Designing a minibinder against a bacterial VapC toxin

The target, a VapC family toxin from a type II toxin-antitoxin system, or possibly one domain of it: MIIFDTDIIIWILRGDSDIVSKAKLISVETHGKIYITPIQVAEIYSGMMNNEAKKTKELIESFYFLDINKPIGELAGEYMHKYRKSHNIELADAIIGAAAKIYSFKLFTLNTKHYPMLHKEDILIKLKH

The starting design, a 71-residue helical minibinder: LPELEMVEAQLRALFKRAAEGGLSPEKKELVQGSAFYASLIRSEVDAGSADIEQAMREIEEIAATIREIMQ

Structure prediction before any mutation:
């Protein structure tokens, strides 16, 4: 099972060929079981342009959803305590990383630096510029 | 592209019928995965990065899959 980070969703909405091709492969491999949390939903909708609302809603609604519960919140707090200064992570990163850890999901993201709590083999990345 | 818009409209109508059809949880998952894949195709088309013939083939394959699921 896999979680898509917000940056991946943004590049999907932009139609980036490399990211879309990778997302198609992941969709086939997972039988469409691709997950997001309320964090990605909030970040996408807060930045959404009005003329993209239908496309954005359709994409968001096609994901599976993971709830954020108390254990995820507790673990995210531990990650913020441990990594905030050393890795400049934000609470959103800590929550997504905690969800990936608790559910034993892989994470698809552009930035491994935001997820020091995850093993390298549990992160899928696009090549950085 | 009139042909692409026509096949996409047909696919949207199929998704609507599937949502109304009382599918099993397993079949609902297949429909949801197909909806995700269709959104990826739409993003490539909107960006002008799509191979249009391939996009139409992929949409027709999704439509065939949805029709079979509803059988």
């Amino acid at each position: 099972m896999i979680i898509f980070d917000t940056d991946i969703i943004i590049w999907i909405l932009r139609g980036d060929s490399d990211i879309v091709s990778k997302a198609k492969l992941i969709s086939v491999e997972t039988h469409g079981k691709i997950y997001i949390t309320p964090i990605q939903v909030a970040e996408i909708y807060s930045g959404m342009m009005n003329n993209e609302a239908k496309k954005t809603k359709e994409l968001i609604e096609s994901f599976y959803f993971l709830d954020i519960n108390k254990p995820i919140g507790e673990l995210a707090g531990e990650y913020m305590h441990k990594y905030r200064k050393s890795h400049n992570i934000e609470l959103a990163d800590a929550i997504i990383g905690a969800a990936a850890k608790i559910y034993s999901f892989k994470l698809f993201t552009l930035n491994t630096k935001h997820y020091p709590m995850l093993h390298k083999e549990d992160i899928l990345i696009k090549l950085k510029h | 592209l009139p042909e692409l818009e026509m096949v996409e409209a047909q696919l949207r109508a199929l998704f609507k019928r599937a949502a109304e059809g009382g599918l099993s949880p397993e079949k609902k998952e297949l429909v949801q995965g197909s909806a995700f894949y269709a959104s990826l195709i739409r993003s490539e088309v909107d960006a002008g990065s799509a191979d249009i013939e391939q996009a139409m083939r992929e949409i027709e394959e999704i439509a065939a899959t949805i029709r079979e699921i509803m059988q």

The binder lays its second helix across the target's hydrophobic Ile12, Ile34, Leu59 and Phe63, with the target's Lys24, Lys33 and Lys55 around the edge. All structures and changes in binding here are computed, not measured. Substitutions are always in the binder, and the residues they touch are the target's. Each trial is made on, and compared with, the incumbent, the best design so far.

1. Q: How does changing alanine 9 to glutamate, glutamate 26 to arginine, serine 43 to histidine and alanine 55 to valine look for binding? Only Ser43, in the second helix, has a steady contact, a hydrogen bond to the backbone of target Ile12.

A: Promising: predicted binding improves, and this becomes the incumbent. His43 rests against Ile12, Leu13 and Lys55 and hydrogen-bonds to the Leu13 backbone, while binder Arg42 gains a salt bridge with target Glu58. The other three new residues make no steady contact, but the credit cannot be divided.

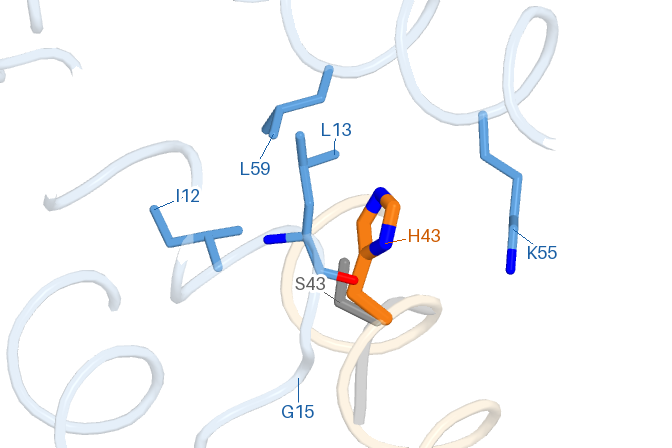
Serine 43 to histidine near target Ile12, Leu13 and Lys55, with the old side chain gray, the new one orange and target residues blue. The close-ups each come from a single predicted structure, whose polar contacts are dashed; a bond that most other predictions lack is treated as absent in the text.

2. Q: Does a variant taking glutamate 8 to arginine and histidine 43 to serine hold the target more tightly? Glu8 has no steady partner; His43 touches Ile12, Leu13 and Lys55.

A: Seemingly not; its modelled grip stays similar, and the incumbent stands. Ser43 recovers its hydrogen bond to Ile12, and Arg8 finds no partner. Histidine's extra contacts may therefore have been worth little.

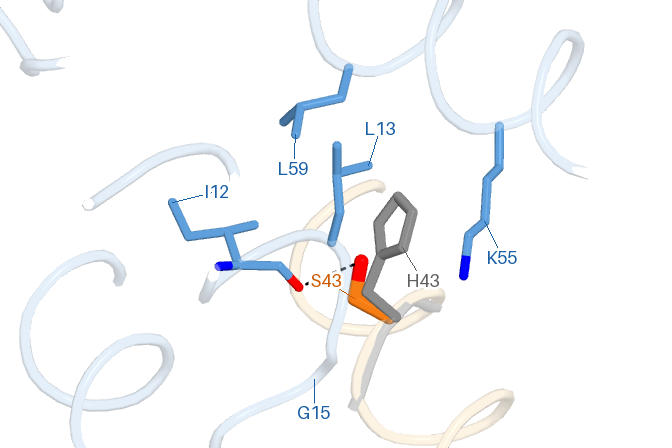
Histidine 43 to serine beside target Ile12, Leu13 and Lys55.

3. Q: What is the expected outcome of phenylalanine 36 to tyrosine with leucine 40 to methionine? At the middle of the interface, Phe36 touches Ser27, Ile34, Leu59, Ser62 and Phe63, and Leu40 touches Ile12, Ala23 and Lys24.

A: Binding is likely much impaired relative to the incumbent, which stays. The variant cannot be placed reliably on the target. Tyrosine's hydroxyl may fit badly in a largely hydrophobic pocket, though either substitution could be responsible.

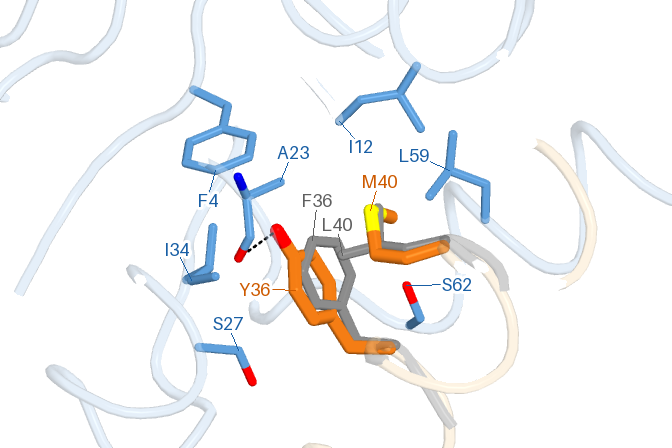
Phenylalanine 36 to tyrosine and leucine 40 to methionine, with target Ile12, Ile34 and Leu59.

4. Q: How do phenylalanine 15 to methionine and histidine 43 to lysine look for binding? Phe15, in the first helix, has no steady contact; His43 meets Ile12, Leu13 and Lys55.

A: Promising: computed binding improves, and both are carried forward. Lys43 lies along Ile12 and Leu13, and Met15 grazes Glu61 and Ser62. Binder Arg12 now pairs with target Glu58, replacing binder Arg42. That rearrangement may matter as much as either new side chain.

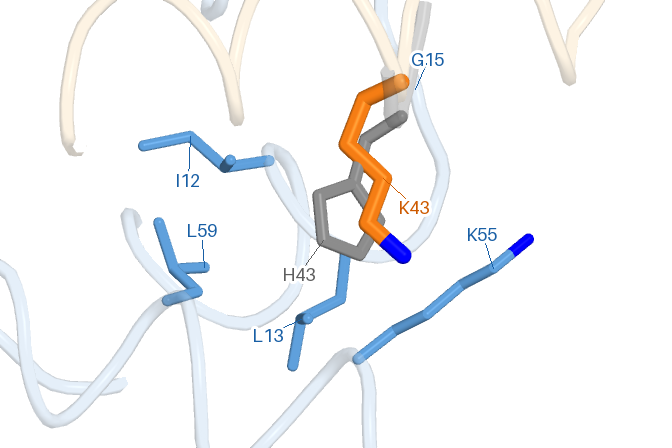
Histidine 43 to lysine beside target Ile12 and Leu13.

5. Q: Is the grip tighter with serine 39 to asparagine and isoleucine 69 to methionine? Ser39 only brushes Leu59, and Ile69, in the third helix, has no steady contact.

A: Seemingly not; the predicted grip loosens greatly, and both are dropped. Asn39 sits against Leu59, while Met69 stays off the target. The contacts do not explain the loss; an amide against leucine may be unfavorable, or the binder's own packing may suffer.

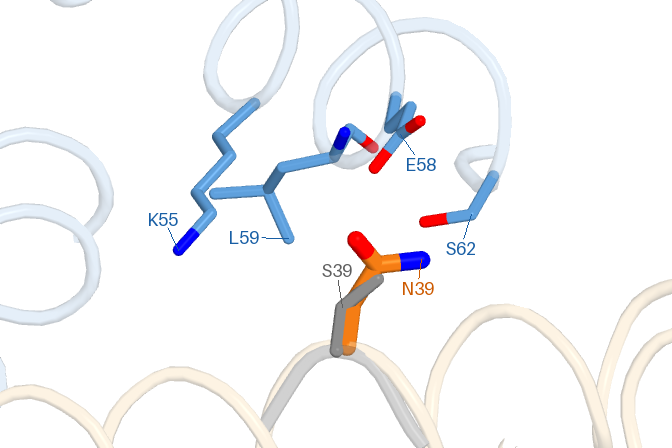
Serine 39 to asparagine near target Glu58 and Leu59.

6. Q: Relative to the incumbent, what is expected of serine 39 to methionine with lysine 43 to valine? Ser39 skims Leu59, and Lys43 touches Ile12 and Leu13.

A: Binding is likely improved, making this the incumbent. Met39 lies against target Glu58 and Leu59, and Val43 against Ile12 and Gly15. Binder Gln32 and Ser49 gain hydrogen bonds to the backbones of Glu61 and Gly15. The two nonpolar side chains plausibly seat the helix better, though their shares are unknown.

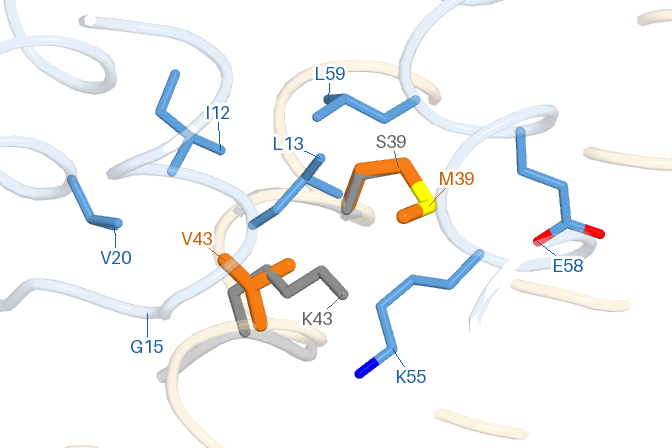
Serine 39 to methionine and lysine 43 to valine, with target Ile12, Gly15, Glu58 and Leu59.

7. Q: How does leucine 40 to methionine with glutamate 44 to leucine look? Leu40 touches Ile12, Ala23 and Lys24; Glu44 touches Val20 and forms a salt bridge with Lys24.

A: Unremarkable, with predicted binding about unchanged and the incumbent retained. Met40 keeps Ile12 and Lys24 and trades Ala23 for Val20. Leu44 also meets Val20, perhaps offsetting the lost salt bridge. Since methionine is tolerated here, tyrosine becomes the likelier cause in trial 3.

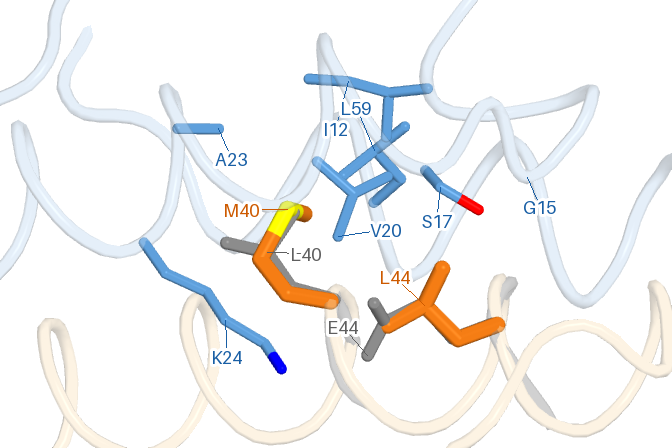
Leucine 40 to methionine and glutamate 44 to leucine near target Ile12, Val20 and Lys24.

8. Q: Do glutamine 32 to glutamate and phenylalanine 36 to arginine tighten the hold? Gln32 hydrogen-bonds to the backbones of Glu61, Ser62 and Phe63 and touches Tyr64; Phe36 occupies the pocket by Ile34 and Leu59.

A: Seemingly not; the modelled hold is far looser, and neither is kept. Glu32 bonds only to Tyr64. Arg36 bonds to the Gly32 and Ser62 backbones but loses Ser27 and Leu59. Glutamate cannot donate hydrogen bonds as glutamine does, and a charge probably suits the pocket poorly.

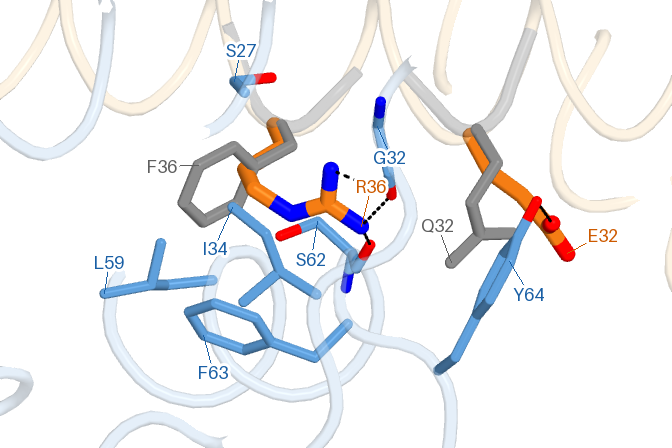
Glutamine 32 to glutamate and phenylalanine 36 to arginine, with target Ile34, Ser62, Phe63 and Tyr64.

9. Q: What should be expected from leucine 40 to methionine with glutamate 58 to aspartate? Leu40 touches Ile12, Ala23 and Lys24. Binder Glu58, in the third helix, lies against Lys24 and forms a salt bridge with it.

A: Binding is likely impaired, so the incumbent remains. Met40 makes the same contacts as in trial 7, which casts suspicion on Asp58. The shorter acid keeps the salt bridge but no longer lies along the lysine. Binder Asp46 also loses its bridge to Lys55.

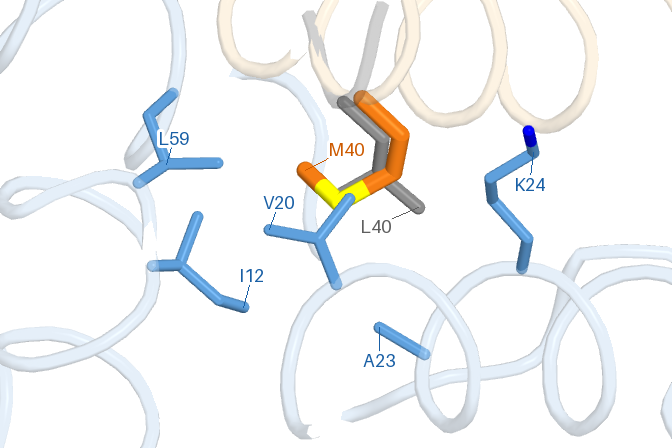
Leucine 40 to methionine among target Ile12, Val20, Ala23 and Lys24.

10. Q: How do arginine 12 to glutamate and glutamine 32 to glutamate look for binding? Arg12 pairs with target Glu58 but sits near the like-charged Lys54; Gln32 bonds to the backbone from Glu61 to Phe63.

A: Poor; predicted binding deteriorates, and both are discarded. Glu12 has no steady contact, and Glu32 again bonds only to Tyr64. Any relief from repulsion by Lys54 seems outweighed by the lost salt bridge and backbone bonds.

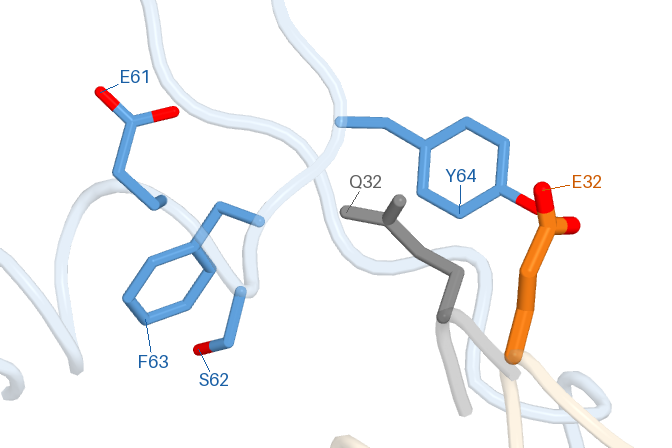
Glutamine 32 to glutamate beside target Glu61, Ser62, Phe63 and Tyr64.

11. Q: Does the variant with arginine 12 to valine and leucine 40 to valine hold on more tightly? Arg12 bridges to target Glu58, and Leu40 reaches Ile12, Ala23 and Lys24.

A: Seemingly not; its computed grip loosens sharply, and the incumbent stays. Val12 makes no steady contact, and Val40 touches only Val20 and Lys24. Valine appears too short to reach Ile12 as leucine and methionine do, and the missing salt bridge may add to the cost.

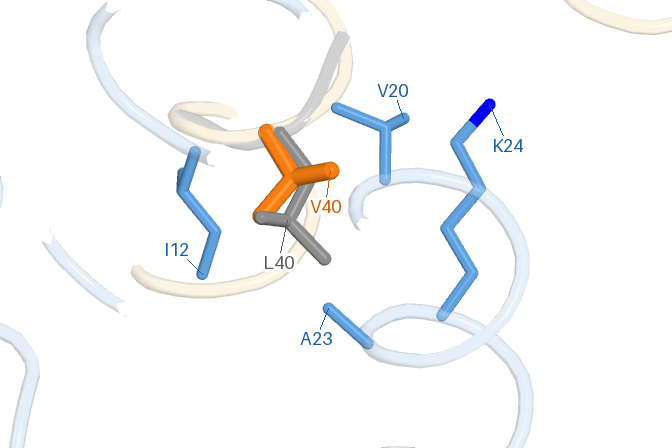
Leucine 40 to valine near target Ile12, Val20, Ala23 and Lys24.

12. Q: What is the expected result of methionine 39 to tyrosine with leucine 40 to glutamate? Met39 covers target Glu58 and Leu59; Leu40 meets Ile12, Ala23 and Lys24.

A: Binding is likely far weaker than the incumbent's, and neither is adopted. No dependable binding position emerges, so there are no contacts to read. A rigid ring at 39 could crowd the interface, and an acid at 40 would put charge against hydrophobic surface.

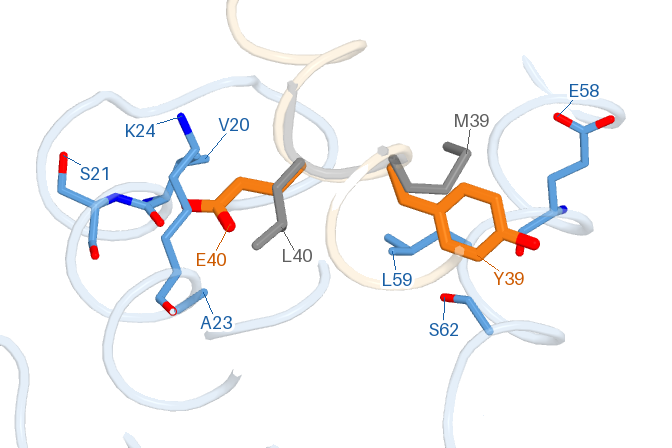
Methionine 39 to tyrosine and leucine 40 to glutamate, laid onto the incumbent's pose near target Ala23, Lys24 and Leu59.

13. Q: How does glycine 33 to arginine with aspartate 46 to valine look? Both are in the second helix, where Gly33 grazes Ser27 and Gly32, and Asp46 forms a salt bridge with Lys55.

A: Poor; modelled binding deteriorates, leaving the incumbent in place. Arg33 leans on His31 and Gly32, while Val46 only skims Lys55. The added contact apparently fails to repay the lost charge pair, or arginine's bulk may itself shift the helix.

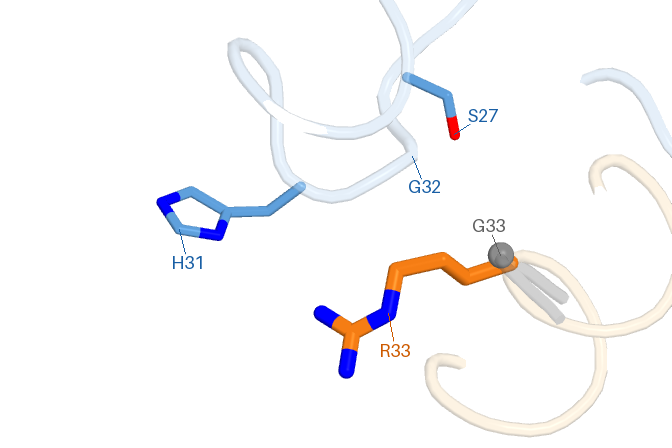
Glycine 33 to arginine beside target Ser27, His31 and Gly32.

14. Q: Is the hold tighter after tyrosine 37 to glutamine and glutamate 44 to methionine? Tyr37 rests on Lys24, and Glu44 touches Val20 and pairs with Lys24.

A: Seemingly not; the predicted hold loosens, and both are set aside. Gln37 hydrogen-bonds to Ser27, and Met44 spreads over Gly15, Ser17 and Val20. Target Lys24 loses two partners at once, which may outweigh these gains.

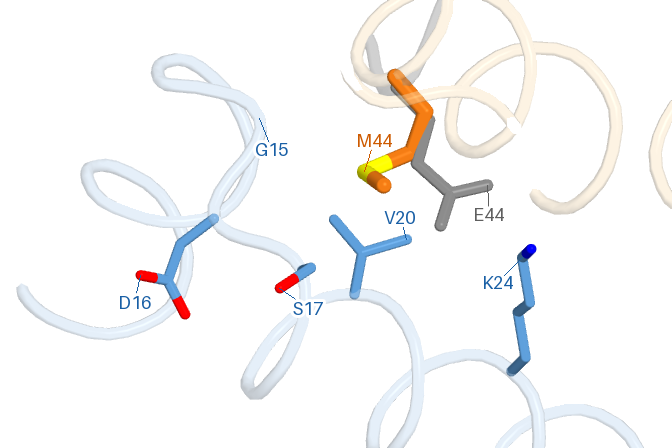
Glutamate 44 to methionine near target Gly15, Ser17, Val20 and Lys24.

15. Q: What is expected of phenylalanine 36 to isoleucine with valine 43 to leucine? Phe36 spans Ser27, Ile34, Leu59, Ser62 and Phe63; Val43 touches Ile12 and Gly15.

A: Binding is likely much impaired, and the incumbent is kept. Ile36 loses Ser27 and Leu59, and Leu43 exchanges Gly15 for Leu13. Being hydrophobic is probably not enough at 36, where isoleucine fills less space than the ring, though Leu43 may contribute.

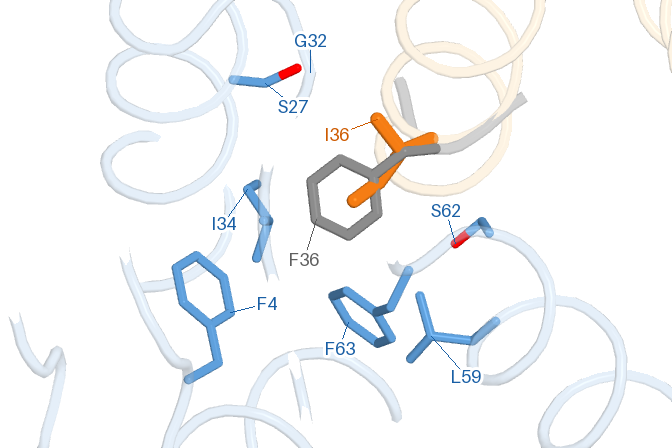
Phenylalanine 36 to isoleucine among target Ser27, Ile34, Leu59 and Phe63.

16. Q: How do glutamine 32 to histidine, tyrosine 37 to glutamine, glutamate 44 to leucine and glutamate 58 to aspartate look together? Gln32 bonds to the backbone from Glu61 to Phe63, and the other three all contact Lys24.

A: Poor; computed binding deteriorates, and none is retained. His32 touches Tyr64 without the backbone bonds. Gln37 bonds to Ser27 and Leu44 touches Val20, leaving only Asp58 of these three on Lys24. Thinner contact at both places is a plausible cause.

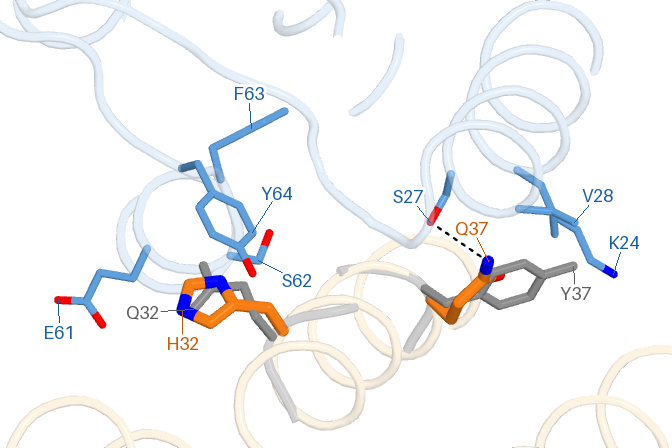
Glutamine 32 to histidine and tyrosine 37 to glutamine, with target Lys24, Ser27, Ser62 and Tyr64.

17. Q: Does the grip tighten with glutamate 29 to aspartate, methionine 39 to glutamine, valine 43 to isoleucine and glutamate 44 to tyrosine? Glu29 pairs with Lys33, Met39 touches target Glu58 and Leu59, Val43 touches Ile12 and Gly15, and Glu44 meets Val20 and Lys24.

A: Seemingly not; the predicted grip is far looser, and the incumbent stands. Asp29 keeps its bridge and bonds to Tyr64, and Gln39 keeps methionine's neighbors. Ile43 loses Gly15, and Tyr44 hardly reaches its partners. Binder Asp46, Ala47 and Ser49 also lose contacts, suggesting that this end of the helix sits less snugly.

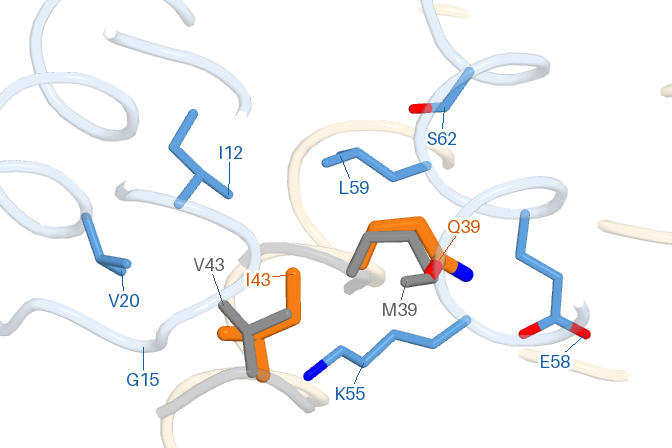
Methionine 39 to glutamine and valine 43 to isoleucine near target Ile12, Gly15, Glu58 and Leu59.

18. Q: What is the expected effect of phenylalanine 36 to leucine with glutamate 58 to leucine? Phe36 fills the pocket by Ile34 and Leu59, and binder Glu58 pairs with Lys24.

A: Binding is likely greatly impaired, and both are dropped. Like isoleucine, Leu36 misses Ser27 and Leu59, while Leu58 only brushes Lys24. An underfilled pocket and a lost salt bridge could each contribute.

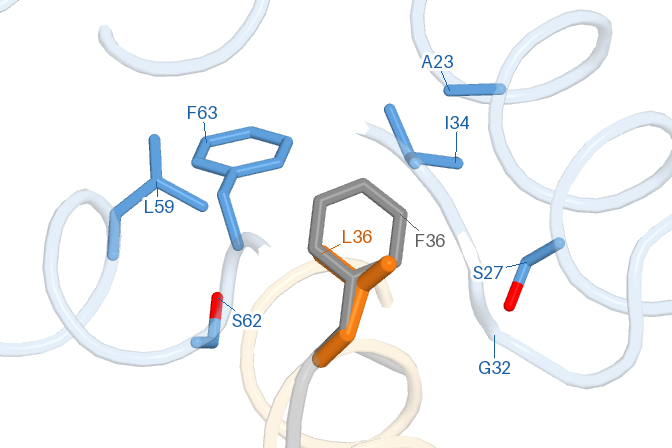
Phenylalanine 36 to leucine among target Ser27, Ile34, Leu59 and Phe63.

19. Q: How do arginine 12 to isoleucine, glutamate 29 to arginine, glutamate 44 to valine and glutamate 58 to serine look for binding? Arg12 pairs with target Glu58, Glu29 with Lys33, and both binder Glu44 and Glu58 with Lys24.

A: Very poor; predicted binding deteriorates steeply, and the incumbent stays. The variant has no trustworthy placement on the target. Removing four salt bridges and setting an arginine near Lys33 probably spoils the charge match.

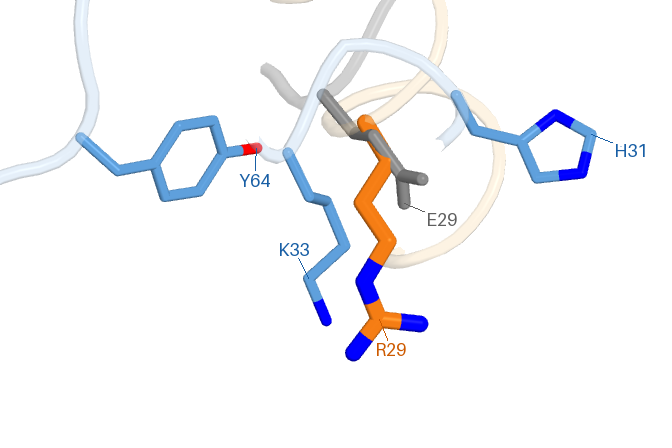
Glutamate 29 to arginine beside target His31, Lys33 and Tyr64.

The best design overall comes from trial 6: LPELEMVEEQLRALMKRAAEGGLSPRKKELVQGSAFYAMLIRVEVDAGSADIEQVMREIEEIAATIREIMQ

It carries Glu9, Met15, Arg26, Met39, Val43 and Val55. Its modelled interface is confident, and it is predicted to bind far better than the starting design.

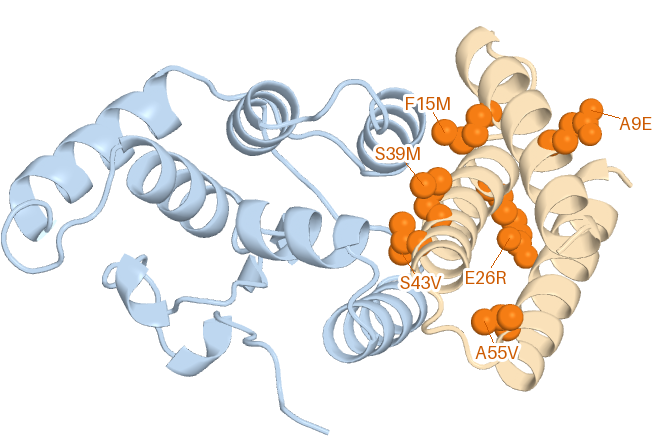
The final complex, with the target pale blue, the binder pale orange and side chains that differ from the start as orange spheres.

What does this target want? Since substitutions always came in groups, each preference is an inference. The predictions favor a nonpolar stripe along the binder's second helix: phenylalanine at 36 for the Ile34 and Leu59 pocket, methionine at 39 over Leu59, leucine or perhaps methionine at 40 to reach Ile12, and compact valine at 43 beside Gly15.

Around that stripe, they favor binder Gln32 for bonding to the target backbone, Tyr37 against Lys24, and Arg12 opposite target Glu58. Acids at binder positions 29, 46 and 58 match the target's Lys33, Lys55 and Lys24, while the acid at 44 appears more replaceable. The predictions argue against smaller or more polar side chains at 36, amides at 39, short or charged residues at 40, and stripping away the surrounding salt bridges.